The target was a putative fused transcriptional regulator/phosphomethylpyrimidine kinase from Nocardiopsaceae, possibly just one domain of it.

Target sequence: MAFSDTASADLRRRIIDDIRALADFLDLNPDLPLGPHTRVEMVYFPHTDTEDEAFDEVADVAALLGRIPAWEGEHYVVEHTHGAGRYRAVAIPDDVRAAYRAWLTYTGHVRPD

Starting nanobody, numbered sequentially along the chain: EVQLQASGGGLVQAGGSLRLSCAASRSVDDMRLMGWYRQAPGKQRELVASIASSGRIYYPDSVKGRFAISRDNAENTVYLQMNSLKPEDTAVYYCNTLDRLFNEFWGQGTQVTVSS

Predicted structure:
Amino acid sequence: MAFSDTASADLRRRIIDDIRALADFLDLNPDLPLGPHTRVEMVYFPHTDTEDEAFDEVADVAALLGRIPAWEGEHYVVEHTHGAGRYRAVAIPDDVRAAYRAWLTYTGHVRPD
Amino acid sequence: EVQLQASGGGLVQAGGSLRLSCAASRSVDDMRLMGWYRQAPGKQRELVASIASSGRIYYPDSVKGRFAISRDNAENTVYLQMNSLKPEDTAVYYCNTLDRLFNEFWGQGTQVTVSS
Repeated sequence: MAFSDTASADLRRRIIDDIRALADFLDLNPDLPLGPHTRVEMVYFPHTDTEDEAFDEVADVAALLGRIPAWEGEHYVVEHTHGAGRYRAVAIPDDVRAAYRAWLTYTGHVRPD
Repeated sequence: EVQLQASGGGLVQAGGSLRLSCAASRSVDDMRLMGWYRQAPGKQRELVASIASSGRIYYPDSVKGRFAISRDNAENTVYLQMNSLKPEDTAVYYCNTLDRLFNEFWGQGTQVTVSS
């Protein structure tokens, strides 16, 4: 089963190259603060027709990482941590997304699509 | 509720093989992720194989190439084939599953002892 929202091979390579370039930039600019709580995060969000399919993709990532997914608040998450860096797959339940969209519409900040 | 029954452990000589079985009381199709863990005395429990509902499989380097996880949907059973066993594989082995309602279930352990 393929993942629902993956970058093309060229774009994937560019994202990875951009991460390396950001590290070089920080190394060359030591006056920019990096604190003890600084984190670097990569996030994959499944883009599926049903939420159950999105939860299945998080479990697929969990199998690739040798980990078990868990709830982090209202998000279903699996992650790989390497020092200050982490890679995450995140699925958000439909009712949580619907509540956020309703909040945005009520406040007038952002029109839902 | 899911009940998991692990079996197939025993005493085996180094270089030997064992096949563990984990029979589930419900369809394994209802499970997002199923796995085998082991725990040796004085050590933390560690994952040794997992299989997602999609069929994606994980093994840590310590067992890769020697262990094989599989499932049989008709028998509602998950297997762990353990080949080329070493004394350091000695542990209690547990099966575990995560269902589609996000519940986690554990089987009782089965002892595997590998003599040198």

All structures and binding changes here were predicted by computer, and none was measured.

In the first trial, with arginine in place of the binder's Leu33 in CDR1, the nanobody ended up with much worse predicted binding. The leucine had rested against the target's Ile68, and the variant could not be placed on the target reliably. A long, charged side chain probably suited that nonpolar spot poorly.

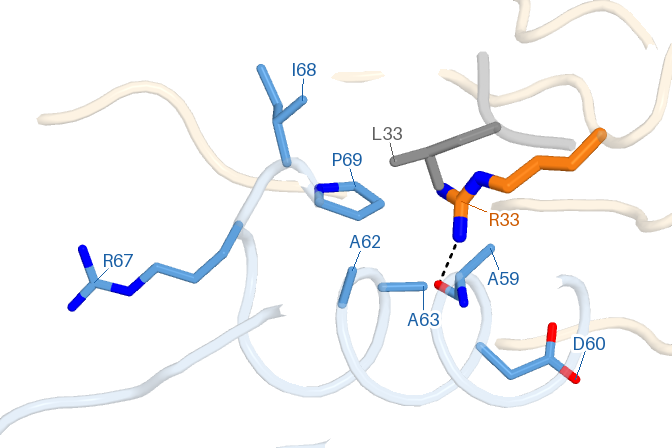
Arginine in place of Leu33 near target Ala63, Ile68 and Pro69, with the old side chain gray, the new one orange and target residues blue. The close-ups each come from a single predicted structure, whose polar contacts are dashed; the discussion ignores those that don't recur across predictions.

There was reason to expect that aspartate in place of Leu33 made binding much weaker. Again no dependable complex emerged. Since both charges failed, the likelier problem was putting any charge beside the target's Ile68, or simply losing the leucine.

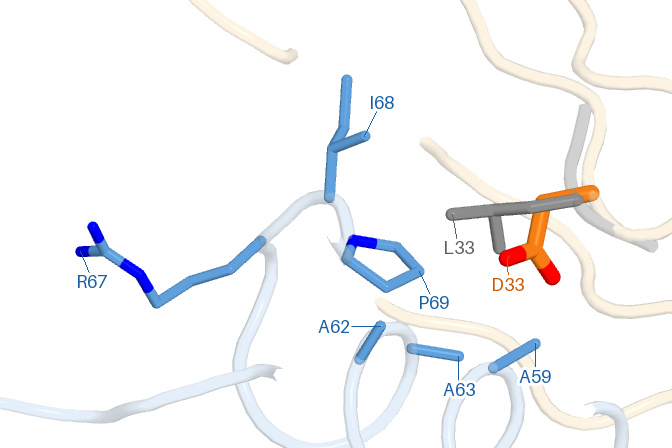
Aspartate in place of Leu33, overlaid on the earlier pose near target Ile68 and Pro69.

The variant with arginine in place of Ser53, in CDR2, showed better predicted binding. The serine had only grazed the target's Asp56, whereas arginine formed salt bridges with both Asp52 and Asp56, presumably because it had the reach and charge for this acidic helix. The binder's Tyr37 also gained contact with target Ile68, while its Arg100 gave up a salt bridge to Asp56. This became the parent sequence, the best design so far and the basis for further substitutions.

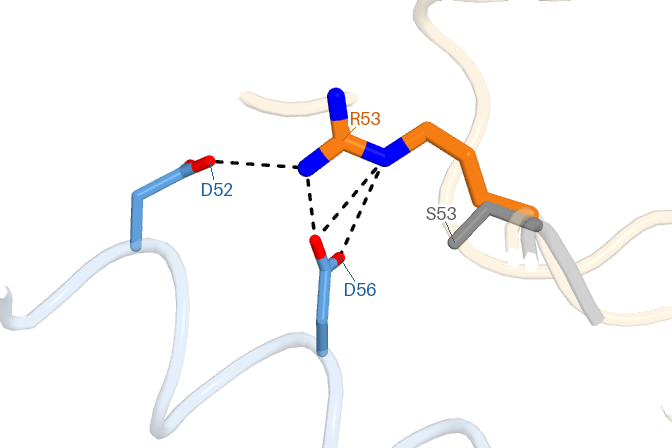
Arginine in place of Ser53, with target Asp52 and Asp56.

Proline in place of the binder's Ala52 likely disfavored complex formation, and strongly. Alanine had sat against the target's Asp60, and the proline variant had no trustworthy binding mode. Proline restricts the backbone and lacks an amide hydrogen, so it may have distorted CDR2.

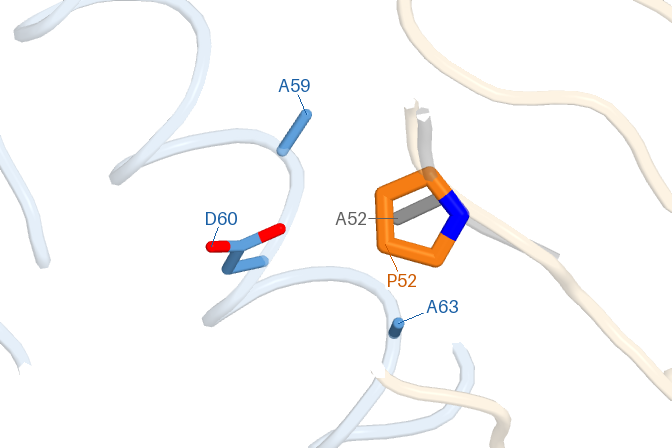
Proline in place of Ala52, near target Ala59, Asp60 and Ala63.

As for threonine in place of Leu33, the binder was predicted to bind far worse, and its position on the target became uncertain. In this parent the leucine only brushed target Ala59, Ala62, Ala63, Arg67, Ile68 and Pro69, too lightly to explain such a loss. With an uncharged replacement failing too, leucine's shape or its support of the binder's own loop may have mattered.

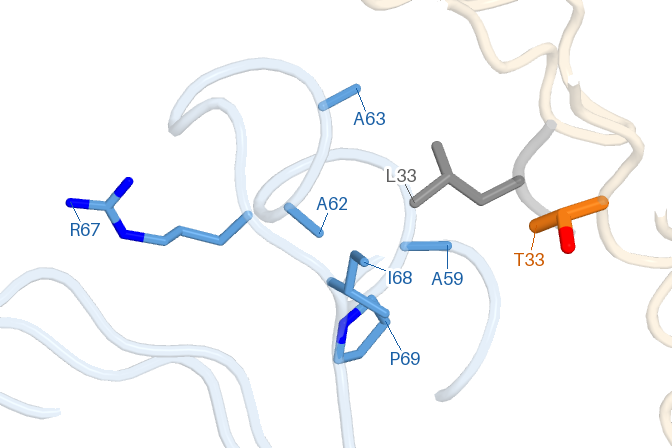
Threonine in place of Leu33, near target Ala62, Ala63 and Ile68.

Asparagine in place of Ser54 was expected to make binding much weaker. The serine had touched the target's Met1 and hydrogen-bonded to Asp60, and the variant gave no credible complex. Asparagine can also donate hydrogen bonds, but perhaps not with the geometry needed here.

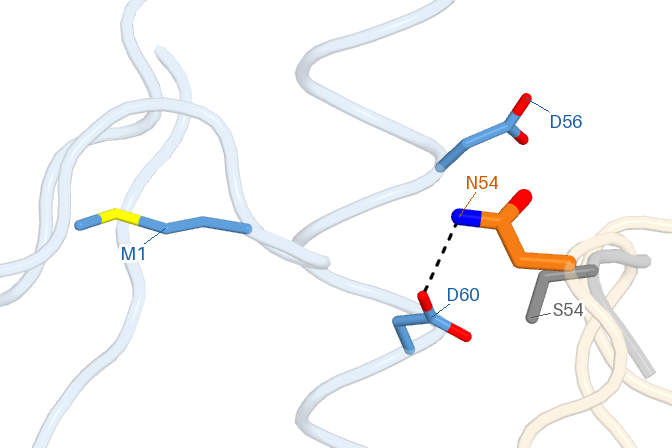
Asparagine in place of Ser54, with target Met1, Asp56 and Asp60.

The variant with leucine in place of Tyr58 showed poorer predicted binding. The tyrosine had lain across target Ala63, Leu65 and Gly66, while leucine reached only Leu64. The binder's Ser50 gained a hydrogen bond to the Ala63 backbone and its Arg56 a salt bridge to Asp60, but Arg53 lost its bridge to target Asp52 and Arg56 lost contact with Ala63. A flat ring seemed the better cover for this helix end.

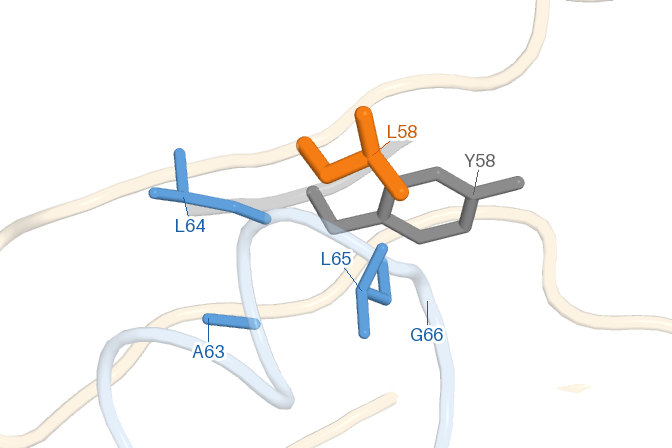
Leucine in place of Tyr58, with target Ala63, Leu64, Leu65 and Gly66.

Valine in place of Ala52, tyrosine in place of Arg53 and tyrosine in place of Phe102 together likely disfavored complex formation by a wide margin. No convincing arrangement was found. The trial removed Arg53's salt bridges, added bulk beside target Asp60 and put a hydroxyl on the CDR3 ring that had nestled against target Phe55, Trp71 and Tyr76. Any of these could have been responsible.

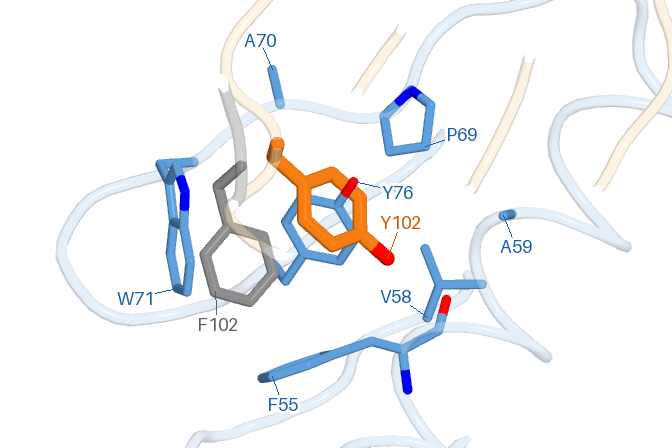
Tyrosine in place of Phe102, overlaid on the earlier pose near target Phe55, Trp71 and Tyr76.

With tryptophan in place of Phe102, the binder ended up binding worse in the model. Both rings met the same target residues, Phe55, Trp71 and Tyr76, so the contacts did not account for the decline.

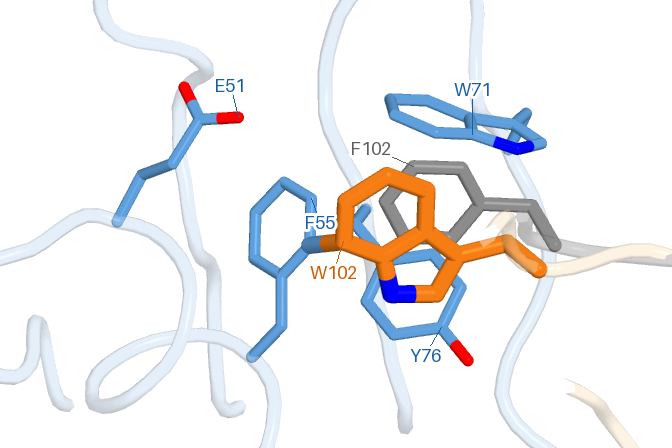
Tryptophan in place of Phe102, with target Phe55, Trp71 and Tyr76.

There was reason to expect much weaker binding from tyrosine in place of Leu33, lysine in place of Arg53 and aspartate in place of Tyr58. The variant could not be positioned with any certainty. Lysine kept the charge facing target Asp52 and Asp56, but aspartate removed a useful ring and brought negative charge toward an already acidic target. The individual effects could not be separated.

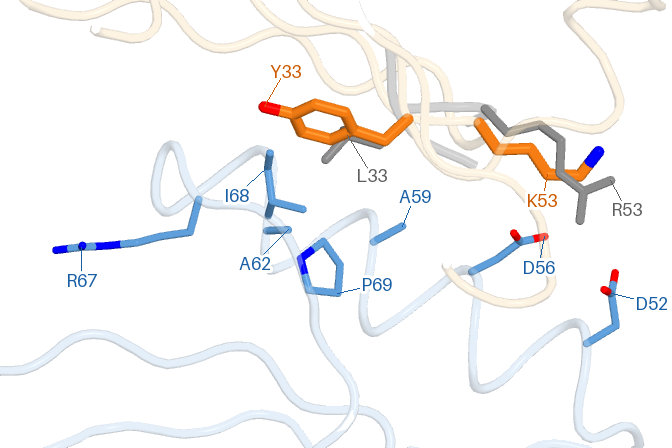
Tyrosine in place of Leu33 and lysine in place of Arg53, overlaid on the earlier pose near target Asp52, Asp56 and Ile68.

The variant with glycine in place of Leu33, glutamine in place of Arg53 and lysine in place of Tyr58 showed far poorer predicted binding, with no reliable complex. It gave up the leucine side chain, the charge paired with target Asp52 and Asp56, and the ring over Ala63, Leu65 and Gly66 all at once, so no single loss could be blamed.

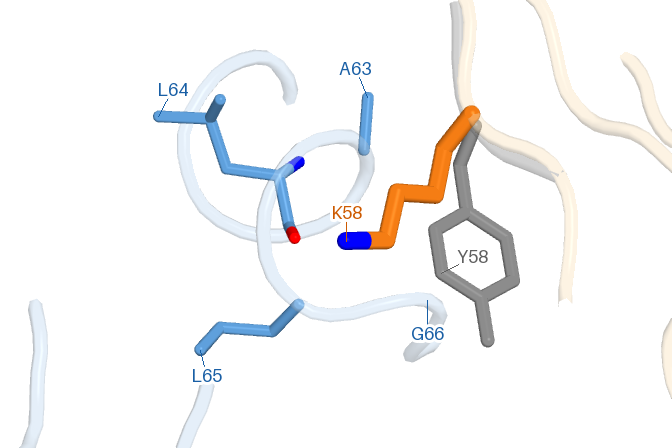
Lysine in place of Tyr58, overlaid on the earlier pose near target Ala63, Leu65 and Gly66.

Isoleucine in place of Arg32, with threonine in place of Ser54, likely disfavored complex formation severely, and left the binding mode unresolved. Arg32 had formed salt bridges with target Asp52 and Asp56, hydrogen-bonded to the Asp52 backbone and leaned on Phe55. Isoleucine could make none of those polar bonds, a plausible cause, although threonine may also have disturbed the hydrogen bond to target Asp60.

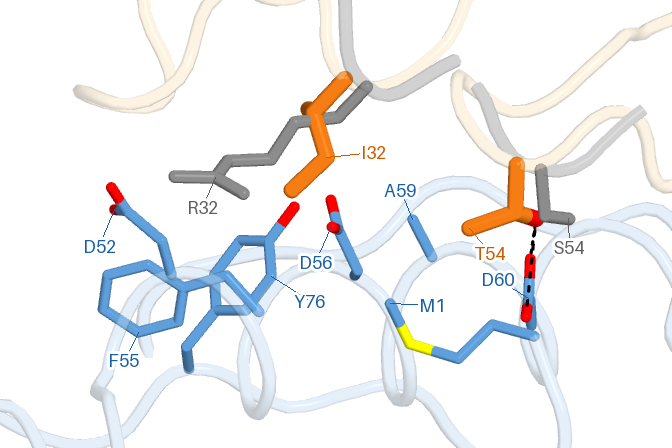
Isoleucine in place of Arg32 and threonine in place of Ser54, near target Asp52, Phe55, Asp56 and Asp60.

As for isoleucine in place of the binder's Arg56, predicted binding ended up better. The arginine had hydrogen-bonded to the backbone of target Met1 and lain against Phe3, Asp60, Ala63 and Leu64. Isoleucine packed against Met1, Asp60, Ala63 and Leu64, suggesting that this largely greasy patch preferred a hydrophobic partner. Although the binder's Tyr37 lost touch with Ile68, this became the parent sequence.

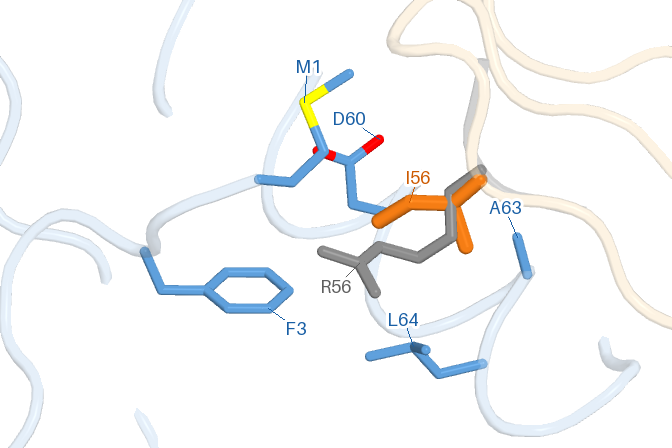
Isoleucine in place of Arg56, with target Met1, Phe3, Asp60, Ala63 and Leu64.

Arginine in place of Ser54, arginine in place of Leu101 and asparagine in place of Phe102 were together expected to make binding stronger. Arg54 replaced serine's hydrogen bond to target Asp60 with a salt bridge, kept the Met1 contact and reached Asp56. Leu101 had made no lasting contact, whereas Arg101 hydrogen-bonded through its backbone to target Trp71. Asn102 gave up packing against Phe55 and Trp71 but stayed against Tyr76, hydrogen-bonding to it and to the target's Pro69 backbone.

Elsewhere, the binder's Arg32 gained contact with Ala59 and Tyr76, and its Leu33 came off Ala63. The new polar bonds probably outweighed the lost aromatic packing, though no one substitution could be credited. All three entered the parent sequence.

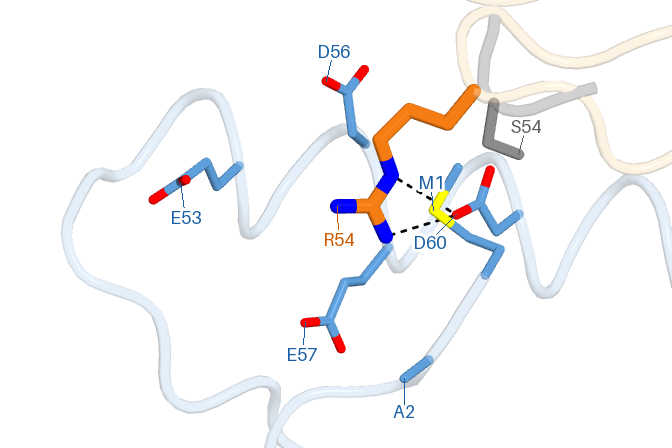
Arginine in place of Ser54, with target Met1, Asp56 and Asp60.

The variant with tyrosine in place of Ala52 showed much poorer predicted binding. Alanine had only skimmed target Ala59, Asp60 and Ala63, while tyrosine pressed on both alanines and hydrogen-bonded to the Arg67 backbone. However, the binder's Arg32 lost its hydrogen bond to the Asp52 backbone and its contact with Tyr76, and framework Leu47 came away from target Gly66. The large ring may have wedged the surfaces apart.

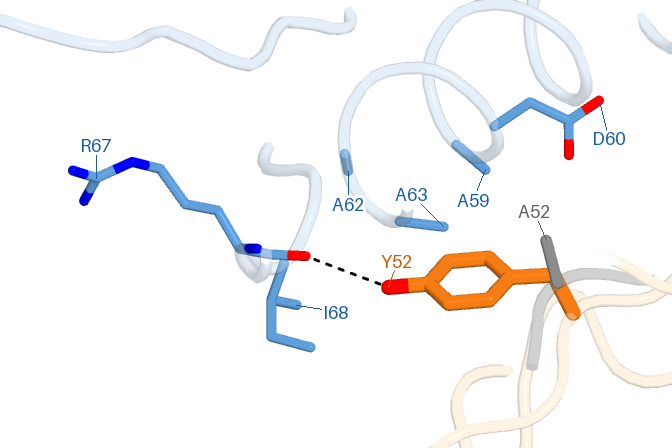
Tyrosine in place of Ala52, with target Ala59, Ala63 and Arg67.

Serine in place of Ala52, with phenylalanine in place of Ile56, likely favored complex formation. Serine stayed small while settling against target Asp60 and hydrogen-bonding to it. Isoleucine had been contacting target Phe3, Asp60, Ala63 and Leu64, and phenylalanine exchanged Ala63 for Met1, a reasonable fit for an aromatic ring. The binder's Arg101 also gained packing against Trp71. Both substitutions were kept, with their separate contributions unknown.

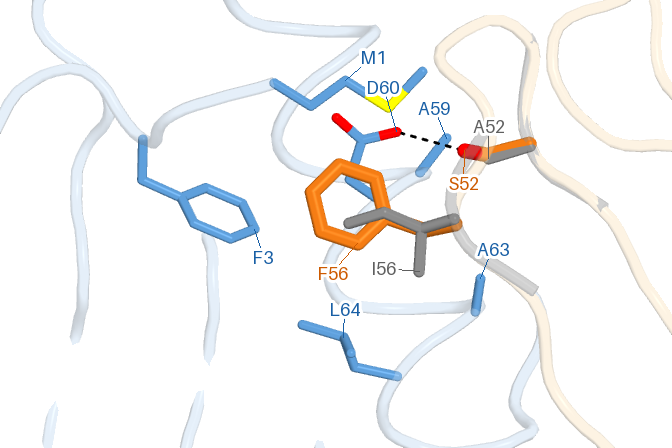
Phenylalanine in place of Ile56 and serine in place of Ala52, with target Met1, Phe3, Asp60 and Leu64.

That variant was the best overall, with a confidently modelled interface and far better predicted binding than the starting nanobody.

Final sequence: EVQLQASGGGLVQAGGSLRLSCAASRSVDDMRLMGWYRQAPGKQRELVASISRRGFIYYPDSVKGRFAISRDNAENTVYLQMNSLKPEDTAVYYCNTLDRRNNEFWGQGTQVTVSS

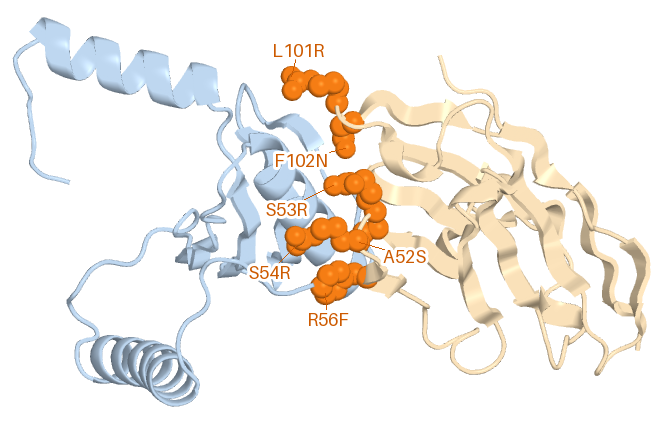
The final complex, with the target pale blue, the binder pale orange and side chains that differ from the start as orange spheres.

For this target, the predictions favored arginines at binder positions 32, 53, 54 and 100, facing the acidic helix that carries Asp52, Asp56 and Asp60. They favored a small residue at 52, where serine could bond to Asp60, a hydrophobic one at 56 against the target's Met1, Phe3 and Leu64, and tyrosine at 58 over Ala63, Leu65 and Gly66. The binder's Leu47 and Leu98 added packing against Gly66 and Pro69. In CDR3, Arg101 and Asn102 supplied hydrogen bonds to the target's Pro69, Trp71 and Tyr76, though their benefit was seen only together with Arg54.

The predictions argued against replacing Leu33, despite its light contacts, and against proline or a bulky ring at 52, asparagine at 54, leucine at 58 and tryptophan at 102. Every variant that gave up Arg32 or Arg53 also fared much worse, though always with other substitutions present.